Design review of a nanobody against a YbjN domain-containing protein

The starting design is a 116-residue nanobody (VHH) that sits across the beta strands and adjoining loops of its target, a YbjN domain-containing protein. All structures and binding changes described here are computed, and none has been checked by measurement.

Target sequence: MSRSTSSEAIERGWDEPWYRIRSEGFEASFLPSDGEDLDEVCNVDVFVTMEDGSRWTATVFTVTEVERLMKLWAGTDEALGGRYFWVSDGLIVRDPGIDNMTAVITGLIENGEFSEVFQRVTNH

Starting nanobody: QLQLVESGGGLVQAGGSMRLSCAASGSIIYYAMGWHRQAPGKQRELVAAIARFNTYYDDSVKGRFTISRDNTKNTVYLQMNSLKVEDTAVYYCARHDPYSPDKLYWGQGTQVTVSS

In silico complex, binder last:
Amino acid sequence: MSRSTSSEAIERGWDEPWYRIRSEGFEASFLPSDGEDLDEVCNVDVFVTMEDGSRWTATVFTVTEVERLMKLWAGTDEALGGRYFWVSDGLIVRDPGIDNMTAVITGLIENGEFSEVFQRVTNH
Amino acid sequence: QLQLVESGGGLVQAGGSMRLSCAASGSIIYYAMGWHRQAPGKQRELVAAIARFNTYYDDSVKGRFTISRDNTKNTVYLQMNSLKVEDTAVYYCARHDPYSPDKLYWGQGTQVTVSS
């Protein structure tokens, strides 16, 4: 009965290049783009350690960032010129920001969907 | 155990280009890889890092250096353009463990010397 139900971080801070957030039940490390305001982050690799020591990863995009990428790809061979957007471990959120993304992670854990969205990483 | 082997360093004139490579003995796909450098009398500094989709660059190299990776070859590259004398340093490849932040695995380093 020690699983966190809160979206609030217990501890947070920079450990370059990582921005780390420790919450009840998990710790997340984000790799934000250089110089990006944490409240405006819209495309980020996320690495999550669960309380049981399991390791997970996803890339989180905002709806607006997905649209920007698909338009950018129109001049390239990527995704048939941006006709679709798909990544196997991608998560799309409505709003930007590390705090919002952390709250989404918390919600996914609480509703039992986390392991369907995040990719499990085995140790090497 | 993980081994990282850098190559591609050498002597280059200011304004020139050079590409460094770092071959890993194991998979790098779910880790971040980084290039660090250490100039004589200076502290080692992170230059660039790359995960699956995102990159990080130090301000001093932004726009001039590009980090990339080839996951099928477990290799990370650093393309260095518009080189300056102040880029002279030993460049080290490192595997950053995003799950254990104090744990870095280092290569032996490769010297880059930029002459005016």

Residues are numbered sequentially along each chain, not by an antibody scheme. CDR2 lies along the target strand carrying Asp45, CDR1 reaches target Thr57 and Gln119, and CDR3 spans the surface from target Trp18 and Arg20 to Phe47 and Arg55. The framework also takes part, with binder Leu46 against target Pro17 and binder Lys62 paired with target Asp34. Every substitution is made in the binder, and each step is compared with the running best.

Step 1 is Tyr56Phe in CDR2, where the tyrosine hydrogen-bonds to target Glu16 and rests against Pro17 and Asp34. Predicted binding is about the same, and the starting design stays. The phenylalanine loses the hydrogen bond but lies against target Glu16 and Pro17, which suggests that the hydroxyl adds little.

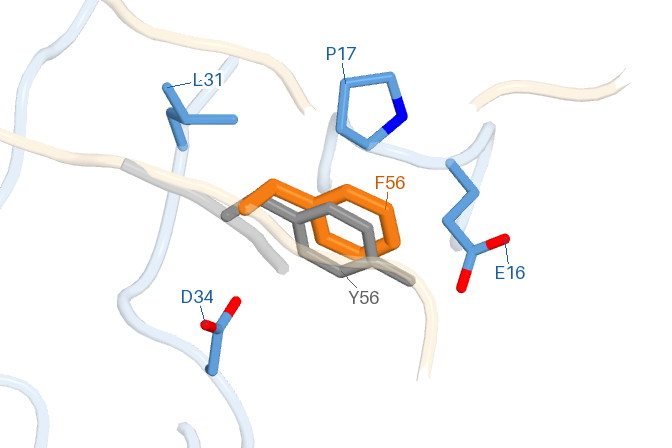
Tyr56Phe beside target Glu16, Pro17 and Asp34, with the old side chain in gray, the new one in orange and target residues in blue. These views use one predicted model apiece and draw its polar contacts as dashes; the text follows the consensus of the predictions, so the two can differ.

Step 2 is Asn54His, also in CDR2. The asparagine sits against target Val44 and Asp45, and its backbone hydrogen-bonds to Asp45. The modelled interaction gets much weaker, and Asn54 stays. The histidine forms additional hydrogen bonds along target Asn43, Val44 and Asp45, so the contacts do not explain the loss. The larger ring may be hard to accommodate so close to the strand.

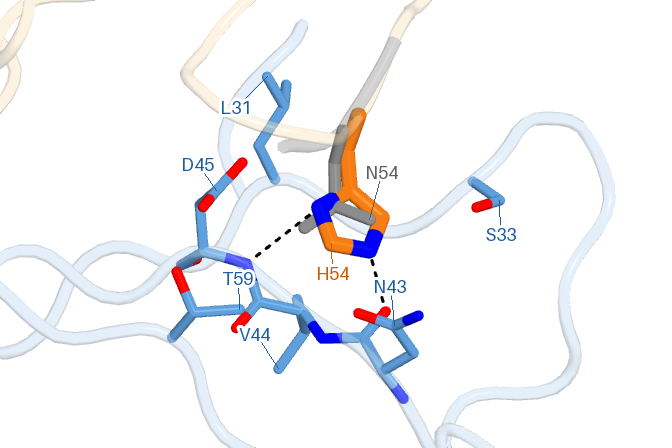
Asn54His with target Leu31, Asn43, Val44 and Asp45.

Step 3 is Tyr99Ala in CDR3. The tyrosine lies across target Phe47, Val48, Arg55 and Trp56 and hydrogen-bonds to the Trp56 backbone. The substitution is predicted to improve binding and joins the running best. Alanine contacts target Thr49 and Arg55. Among other shifts, binder Tyr31 replaces Tyr30 against target Val121, and binder Phe53 reaches target Phe61. Removing the bulky ring may let the loops settle more favorably.

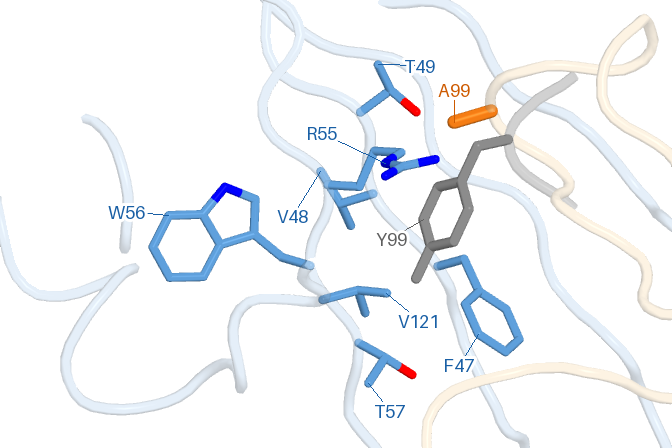
Tyr99Ala with target Phe47, Thr49, Arg55 and Trp56.

Step 4 makes Tyr30Gly in CDR1, where the ring rests on target Thr57 and Gln119. Predicted affinity is lower, so the tyrosine is retained. Glycine only grazes the target, and neighboring binder Tyr31 loses its hydrogen bond to the backbone of target Thr122. The ring probably both covers this surface and helps hold the loop in place.

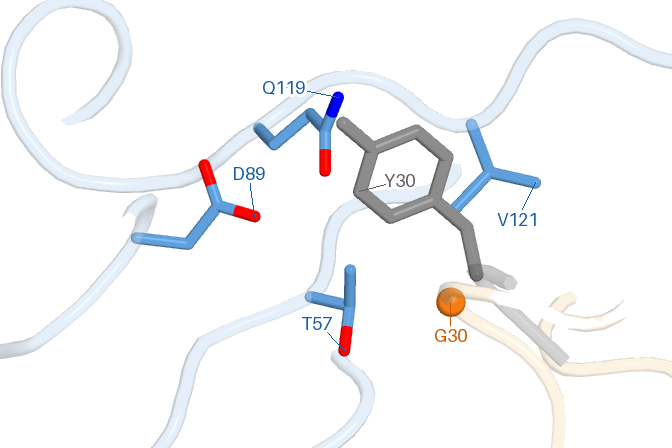
Tyr30Gly with target Thr57, Gln119 and Val121.

Step 5 combines Ala49Trp/Phe53Lys in CDR2. The alanine touches target Pro17, while the phenylalanine sits among target Thr59, Phe61 and Val87 and bonds through its backbone to Asp45. The variant is a far poorer predicted binder and is dropped. It has no reliable modelled placement, so its contacts cannot be read. Crowding at target Pro17 or a charge on a largely nonpolar patch could each be responsible.

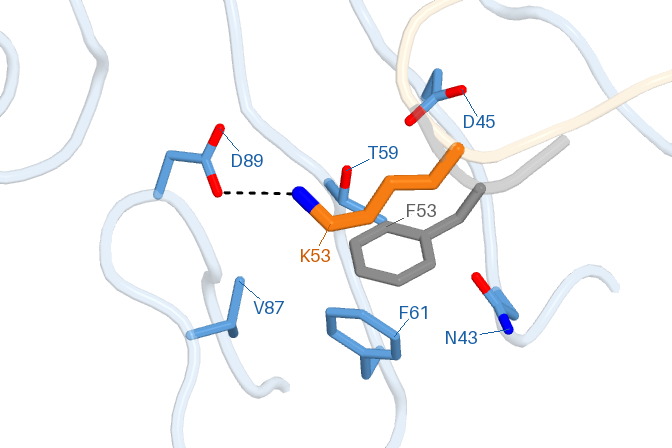
Phe53Lys with target Asp45, Thr59, Phe61 and Val87.

Step 6 tries Asn54His with Ala99 now in place. Here the asparagine contacts target Leu31, Val44 and Asp45 and hydrogen-bonds to the backbones of Asn43 and Asp45. The substitution is predicted to impair binding severely and is not kept. This time no dependable complex emerges. Together with step 2, this suggests that the compact amide suits the target backbone in a way the imidazole ring does not.

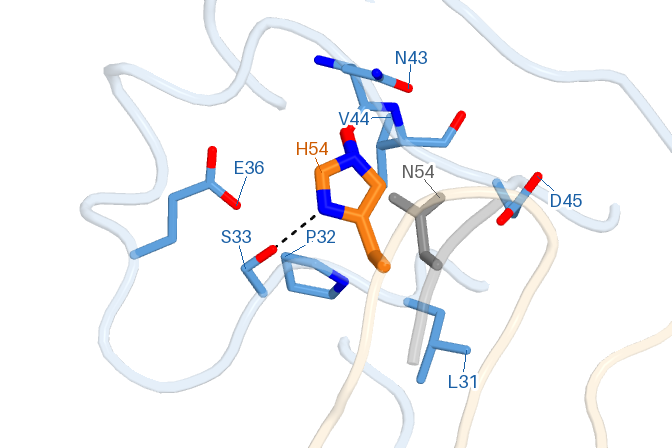
Asn54His with target Leu31, Ser33, Asn43, Val44 and Asp45.

Step 7 pairs Tyr30Gly/Tyr56His. The first tyrosine covers target Thr57 and Gln119, and the second lies against target Glu16 and Pro17, hydrogen-bonding to Glu16. The modelled interface deteriorates, and neither substitution is carried forward. Histidine preserves the contacts at position 56 and adds a hydrogen bond to target Asp34, whereas glycine makes almost no contact. Tyr30Gly is the likelier cause, given its effect alone in step 4.

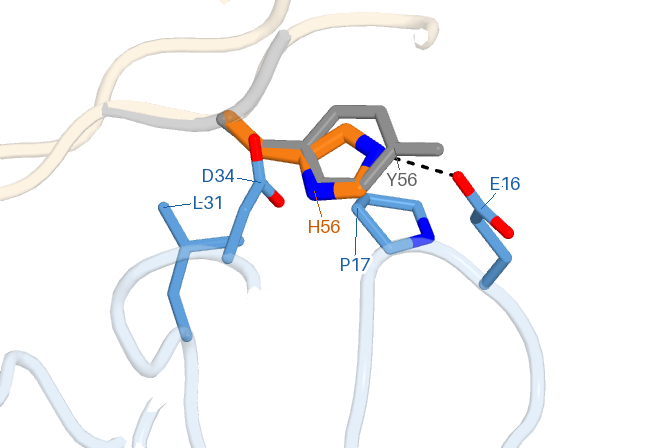
Tyr56His with target Glu16, Pro17 and Asp34.

Step 8 makes Tyr56His alone, replacing the same ring against target Glu16 and Pro17. Predicted affinity is essentially unchanged, and Tyr56 stays. Histidine touches both residues and keeps the hydrogen bond to target Glu16. Tyrosine, phenylalanine and histidine all perform alike here, so a flat ring may be all this site needs.

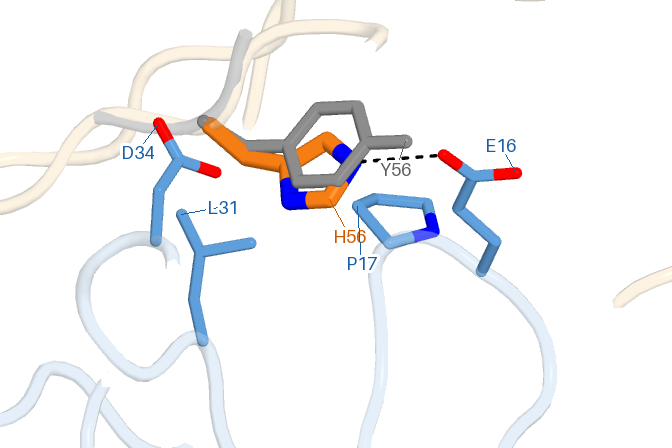
Tyr56His with target Glu16, Pro17, Leu31 and Asp34.

Step 9 is Phe53Ala, at the CDR2 ring that contacts target Thr59, Phe61 and Val87. The modelled interaction gets far weaker, and the substitution is discarded. The nanobody can no longer be placed with confidence. A methyl group presumably leaves most of this nonpolar patch uncovered, which points to the ring as an anchor.

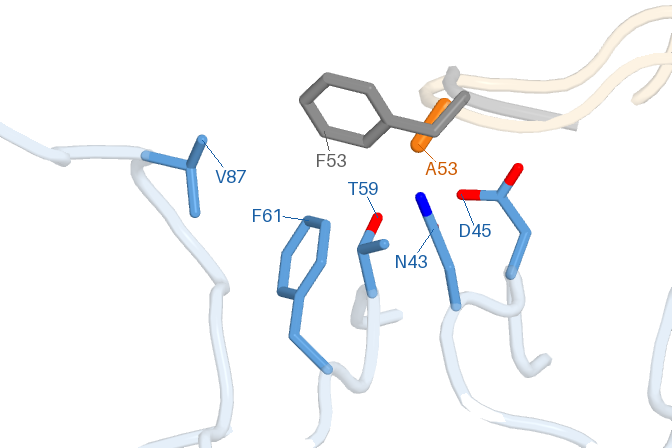
Phe53Ala with target Thr59, Phe61 and Val87.

Step 10 is Phe53Trp, replacing the same ring on target Thr59, Phe61 and Val87. Predicted affinity is higher, and this design becomes the running best. Tryptophan keeps those contacts and the backbone hydrogen bond to target Asp45, and it also reaches Trp73 on a target helix. The larger indole probably fills the site more completely, consistent with the order of alanine, phenylalanine and tryptophan here.

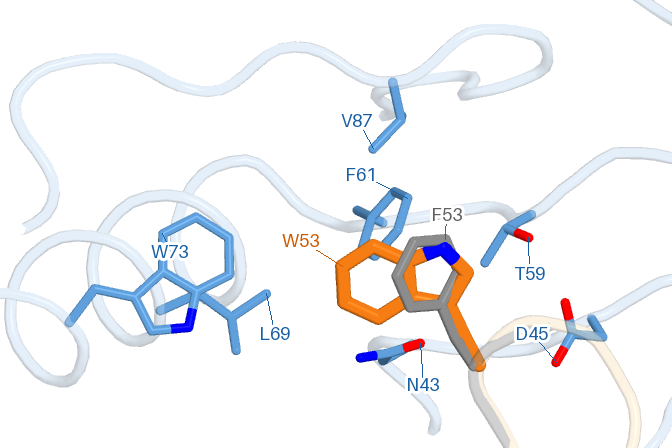
Phe53Trp with target Thr59, Phe61, Trp73 and Val87.

Step 11 combines Tyr57Phe/Pro98Gly. The CDR2 tyrosine only brushes target Asp34. The CDR3 proline rests on target Trp18 and Phe47, with its backbone bonded to Arg20. The modelled interaction is about as strong as before, and the running best stands. Phe57 remains peripheral. Gly98 keeps the backbone bond but loses the aromatic contacts, and binder Ala99 leaves target Thr49 and Arg55. A new hydrogen bond from binder Asn54 to target Ser33 may partly compensate.

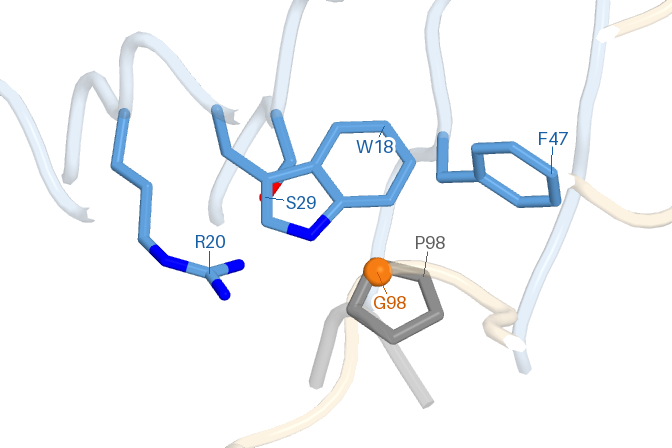
Pro98Gly with target Trp18, Arg20 and Phe47.

Step 12 is Trp53Phe/Pro98Arg, changing the indole that reaches target Phe61 and Trp73 and the proline on target Trp18 and Phe47. The pair is predicted to impair binding greatly and is rejected. No trustworthy arrangement of the complex is found. Phenylalanine at position 53 supported a defined interface earlier, so the arginine is the likely cause of the collapse. It would bring bulk and positive charge close to target Arg20.

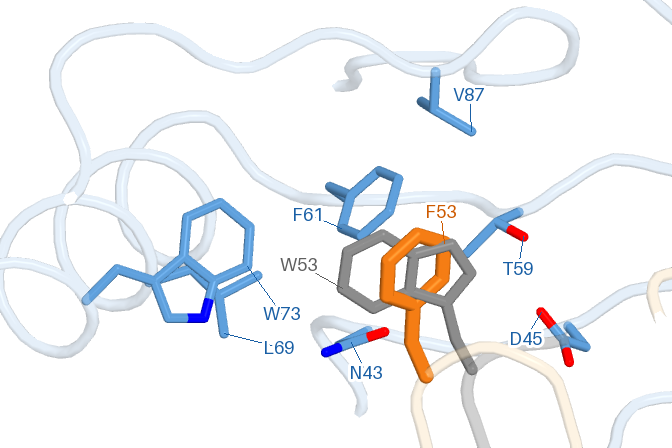
Trp53Phe with target Thr59, Phe61, Trp73 and Val87.

Step 13 is Ser100Asp, at a CDR3 serine in marginal contact with target Arg55. Predicted binding holds level, and the serine stays. Although an aspartate could in principle pair with that arginine, it makes no lasting contact with the target. Mere proximity to an opposite charge appears insufficient.

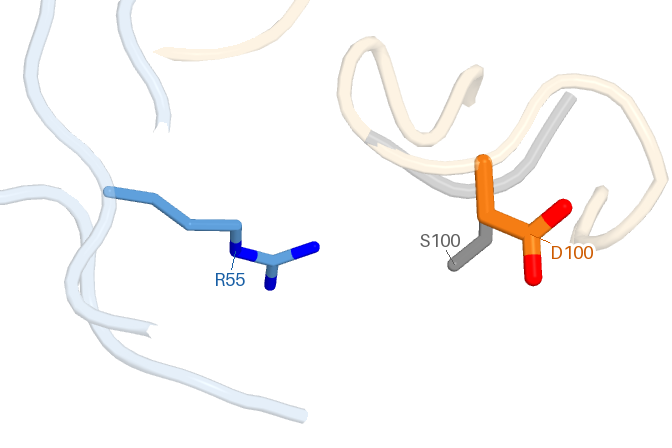
Ser100Asp with target Arg55.

Step 14 makes Arg52Gly in CDR2, where the arginine forms a salt bridge with target Asp89. The variant is a comparable predicted binder, and Arg52 remains. Glycine gives up the salt bridge and makes a backbone hydrogen bond to target Asp45. Either the new bond offsets the loss or the salt bridge is worth little, as is common when water competes for the charges.

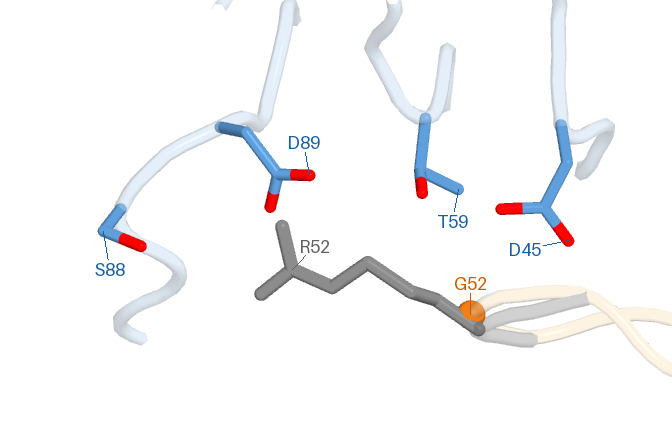
Arg52Gly with target Asp45 and Asp89.

Step 15 is Ile29Arg, at a CDR1 position with no persistent target contact. Predicted affinity is much the same, and the substitution is not adopted. The arginine just skims target Ser88, probably too lightly to matter.

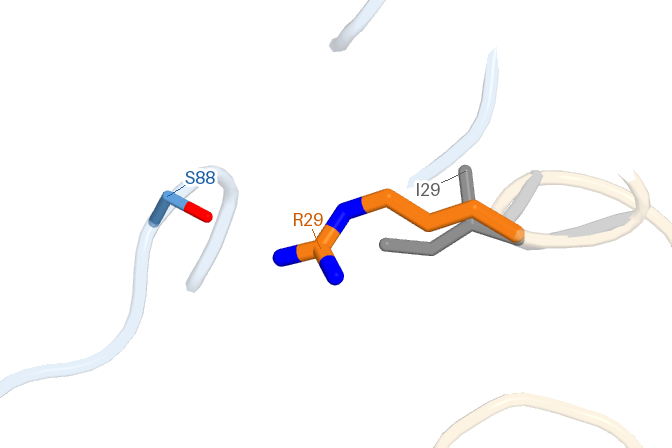
Ile29Arg with target Ser88.

Step 16 pairs Tyr57Phe/Tyr105Thr. The first tyrosine lightly touches target Asp34, and the second, in CDR3, has no regular partner on the target. The modelled interface is neither better nor worse, so both tyrosines stay. Phe57 makes a backbone hydrogen bond to target Asp34, while Thr105 remains unengaged. Neither side chain seems to bear much of the interface.

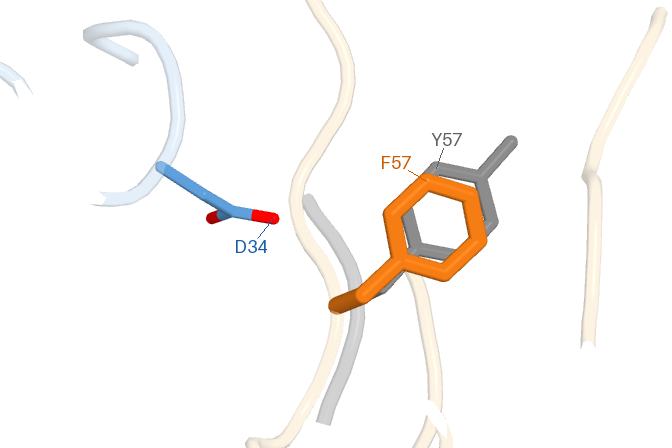
Tyr57Phe with target Asp34.

Step 17 combines Tyr30Gly/Ala51Ser. The tyrosine lies on target Thr57 and Gln119, and the CDR2 alanine fits against target Asp45 and Phe47. The modelled interface deteriorates sharply, and the pair is dropped. Glycine again loses the ring's contacts. Serine hydrogen-bonds to target Asp45 but leaves Phe47. Binder Ala32 also loses target Phe47, and binder Asn54 no longer sits snugly on target Asp45. The loss exceeds that of Tyr30Gly in step 4, hinting that a hydroxyl disturbs this close fit, although Ala51Ser is not tested alone.

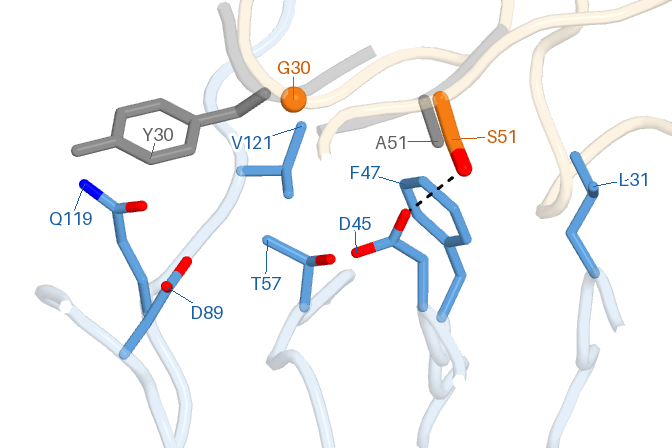
Tyr30Gly/Ala51Ser with target Asp45, Phe47, Thr57 and Gln119.

Step 18 is Tyr105Ser, at the CDR3 tyrosine that makes no sustained target contact. Predicted binding is effectively unchanged, and the running best stands. Serine is equally uninvolved, which fits a position outside the working interface.

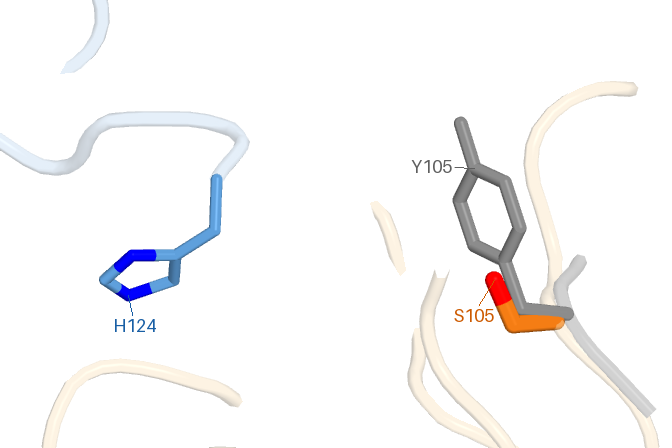
Tyr105Ser with target His124.

Step 19 combines His96Trp/Pro98Gly in CDR3. The histidine only grazes target Pro17 and Trp18, while the proline rests on target Trp18 and Phe47 and bonds through its backbone to Arg20. The modelled interaction gets stronger, and both substitutions are kept. Trp96 now lies against target Pro17 and Trp18, Gly98 makes only glancing contacts, and binder Ala99 gains target Phe47. The indole may take over the surface the proline leaves, with glycine letting the loop adjust. Pro98Gly brought no gain as part of step 11, but without His96Trp alone the credit belongs to the pair.

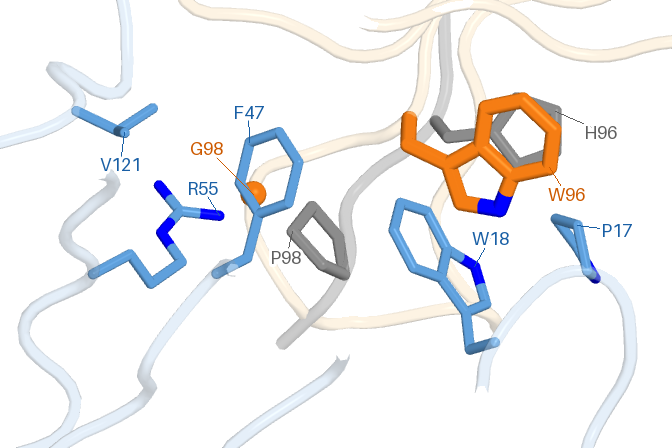
His96Trp/Pro98Gly with target Pro17, Trp18, Phe47 and Arg55, the old binder laid onto the new pose.

The best design overall carries Phe53Trp/His96Trp/Pro98Gly/Tyr99Ala. It is a far better predicted binder than the start, and its interface is modelled with confidence.

Final nanobody: QLQLVESGGGLVQAGGSMRLSCAASGSIIYYAMGWHRQAPGKQRELVAAIARWNTYYDDSVKGRFTISRDNTKNTVYLQMNSLKVEDTAVYYCARWDGASPDKLYWGQGTQVTVSS

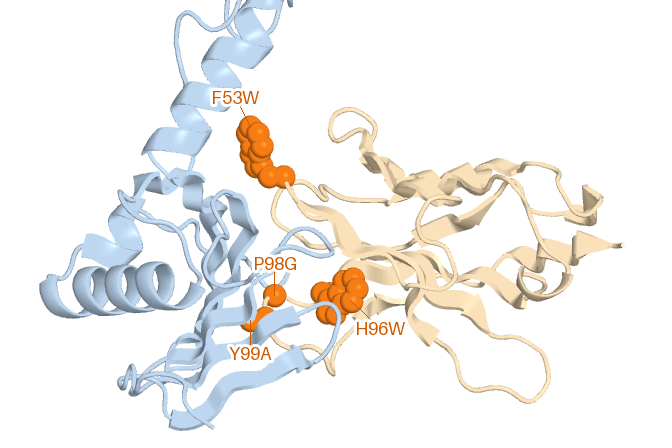
The whole final complex, with the target in pale blue, the binder in pale orange and the side chains that differ from the start as orange spheres.

Against this target, the predictions favor aromatic side chains on separate patches, with compact residues between them. The clearest anchor is binder position 53, where tryptophan does best against target Thr59, Phe61, Trp73 and Val87. Binder Asn54 beside the target Asp45 strand and binder Tyr30 over target Thr57 and Gln119 are both worth preserving. In CDR3, the predictions prefer alanine to tyrosine at position 99, and they favor Trp96 against target Pro17 and Trp18 when it comes with Gly98. Binder position 56 accepts each ring tried, and the substitutions at 29, 52, 57, 100 and 105 make little predicted difference.

The predictions argue against removing the rings at binder positions 30 and 53, placing histidine at 54 or placing arginine at 98. Tryptophan at 49, serine at 51 and lysine at 53 are also suspect, though each appears only in a pair. Added charges and extra hydrogen bonds do not by themselves raise predicted affinity here. What the models favor is close coverage of the target's nonpolar patches, with CDR2 left snug along the Asp45 strand.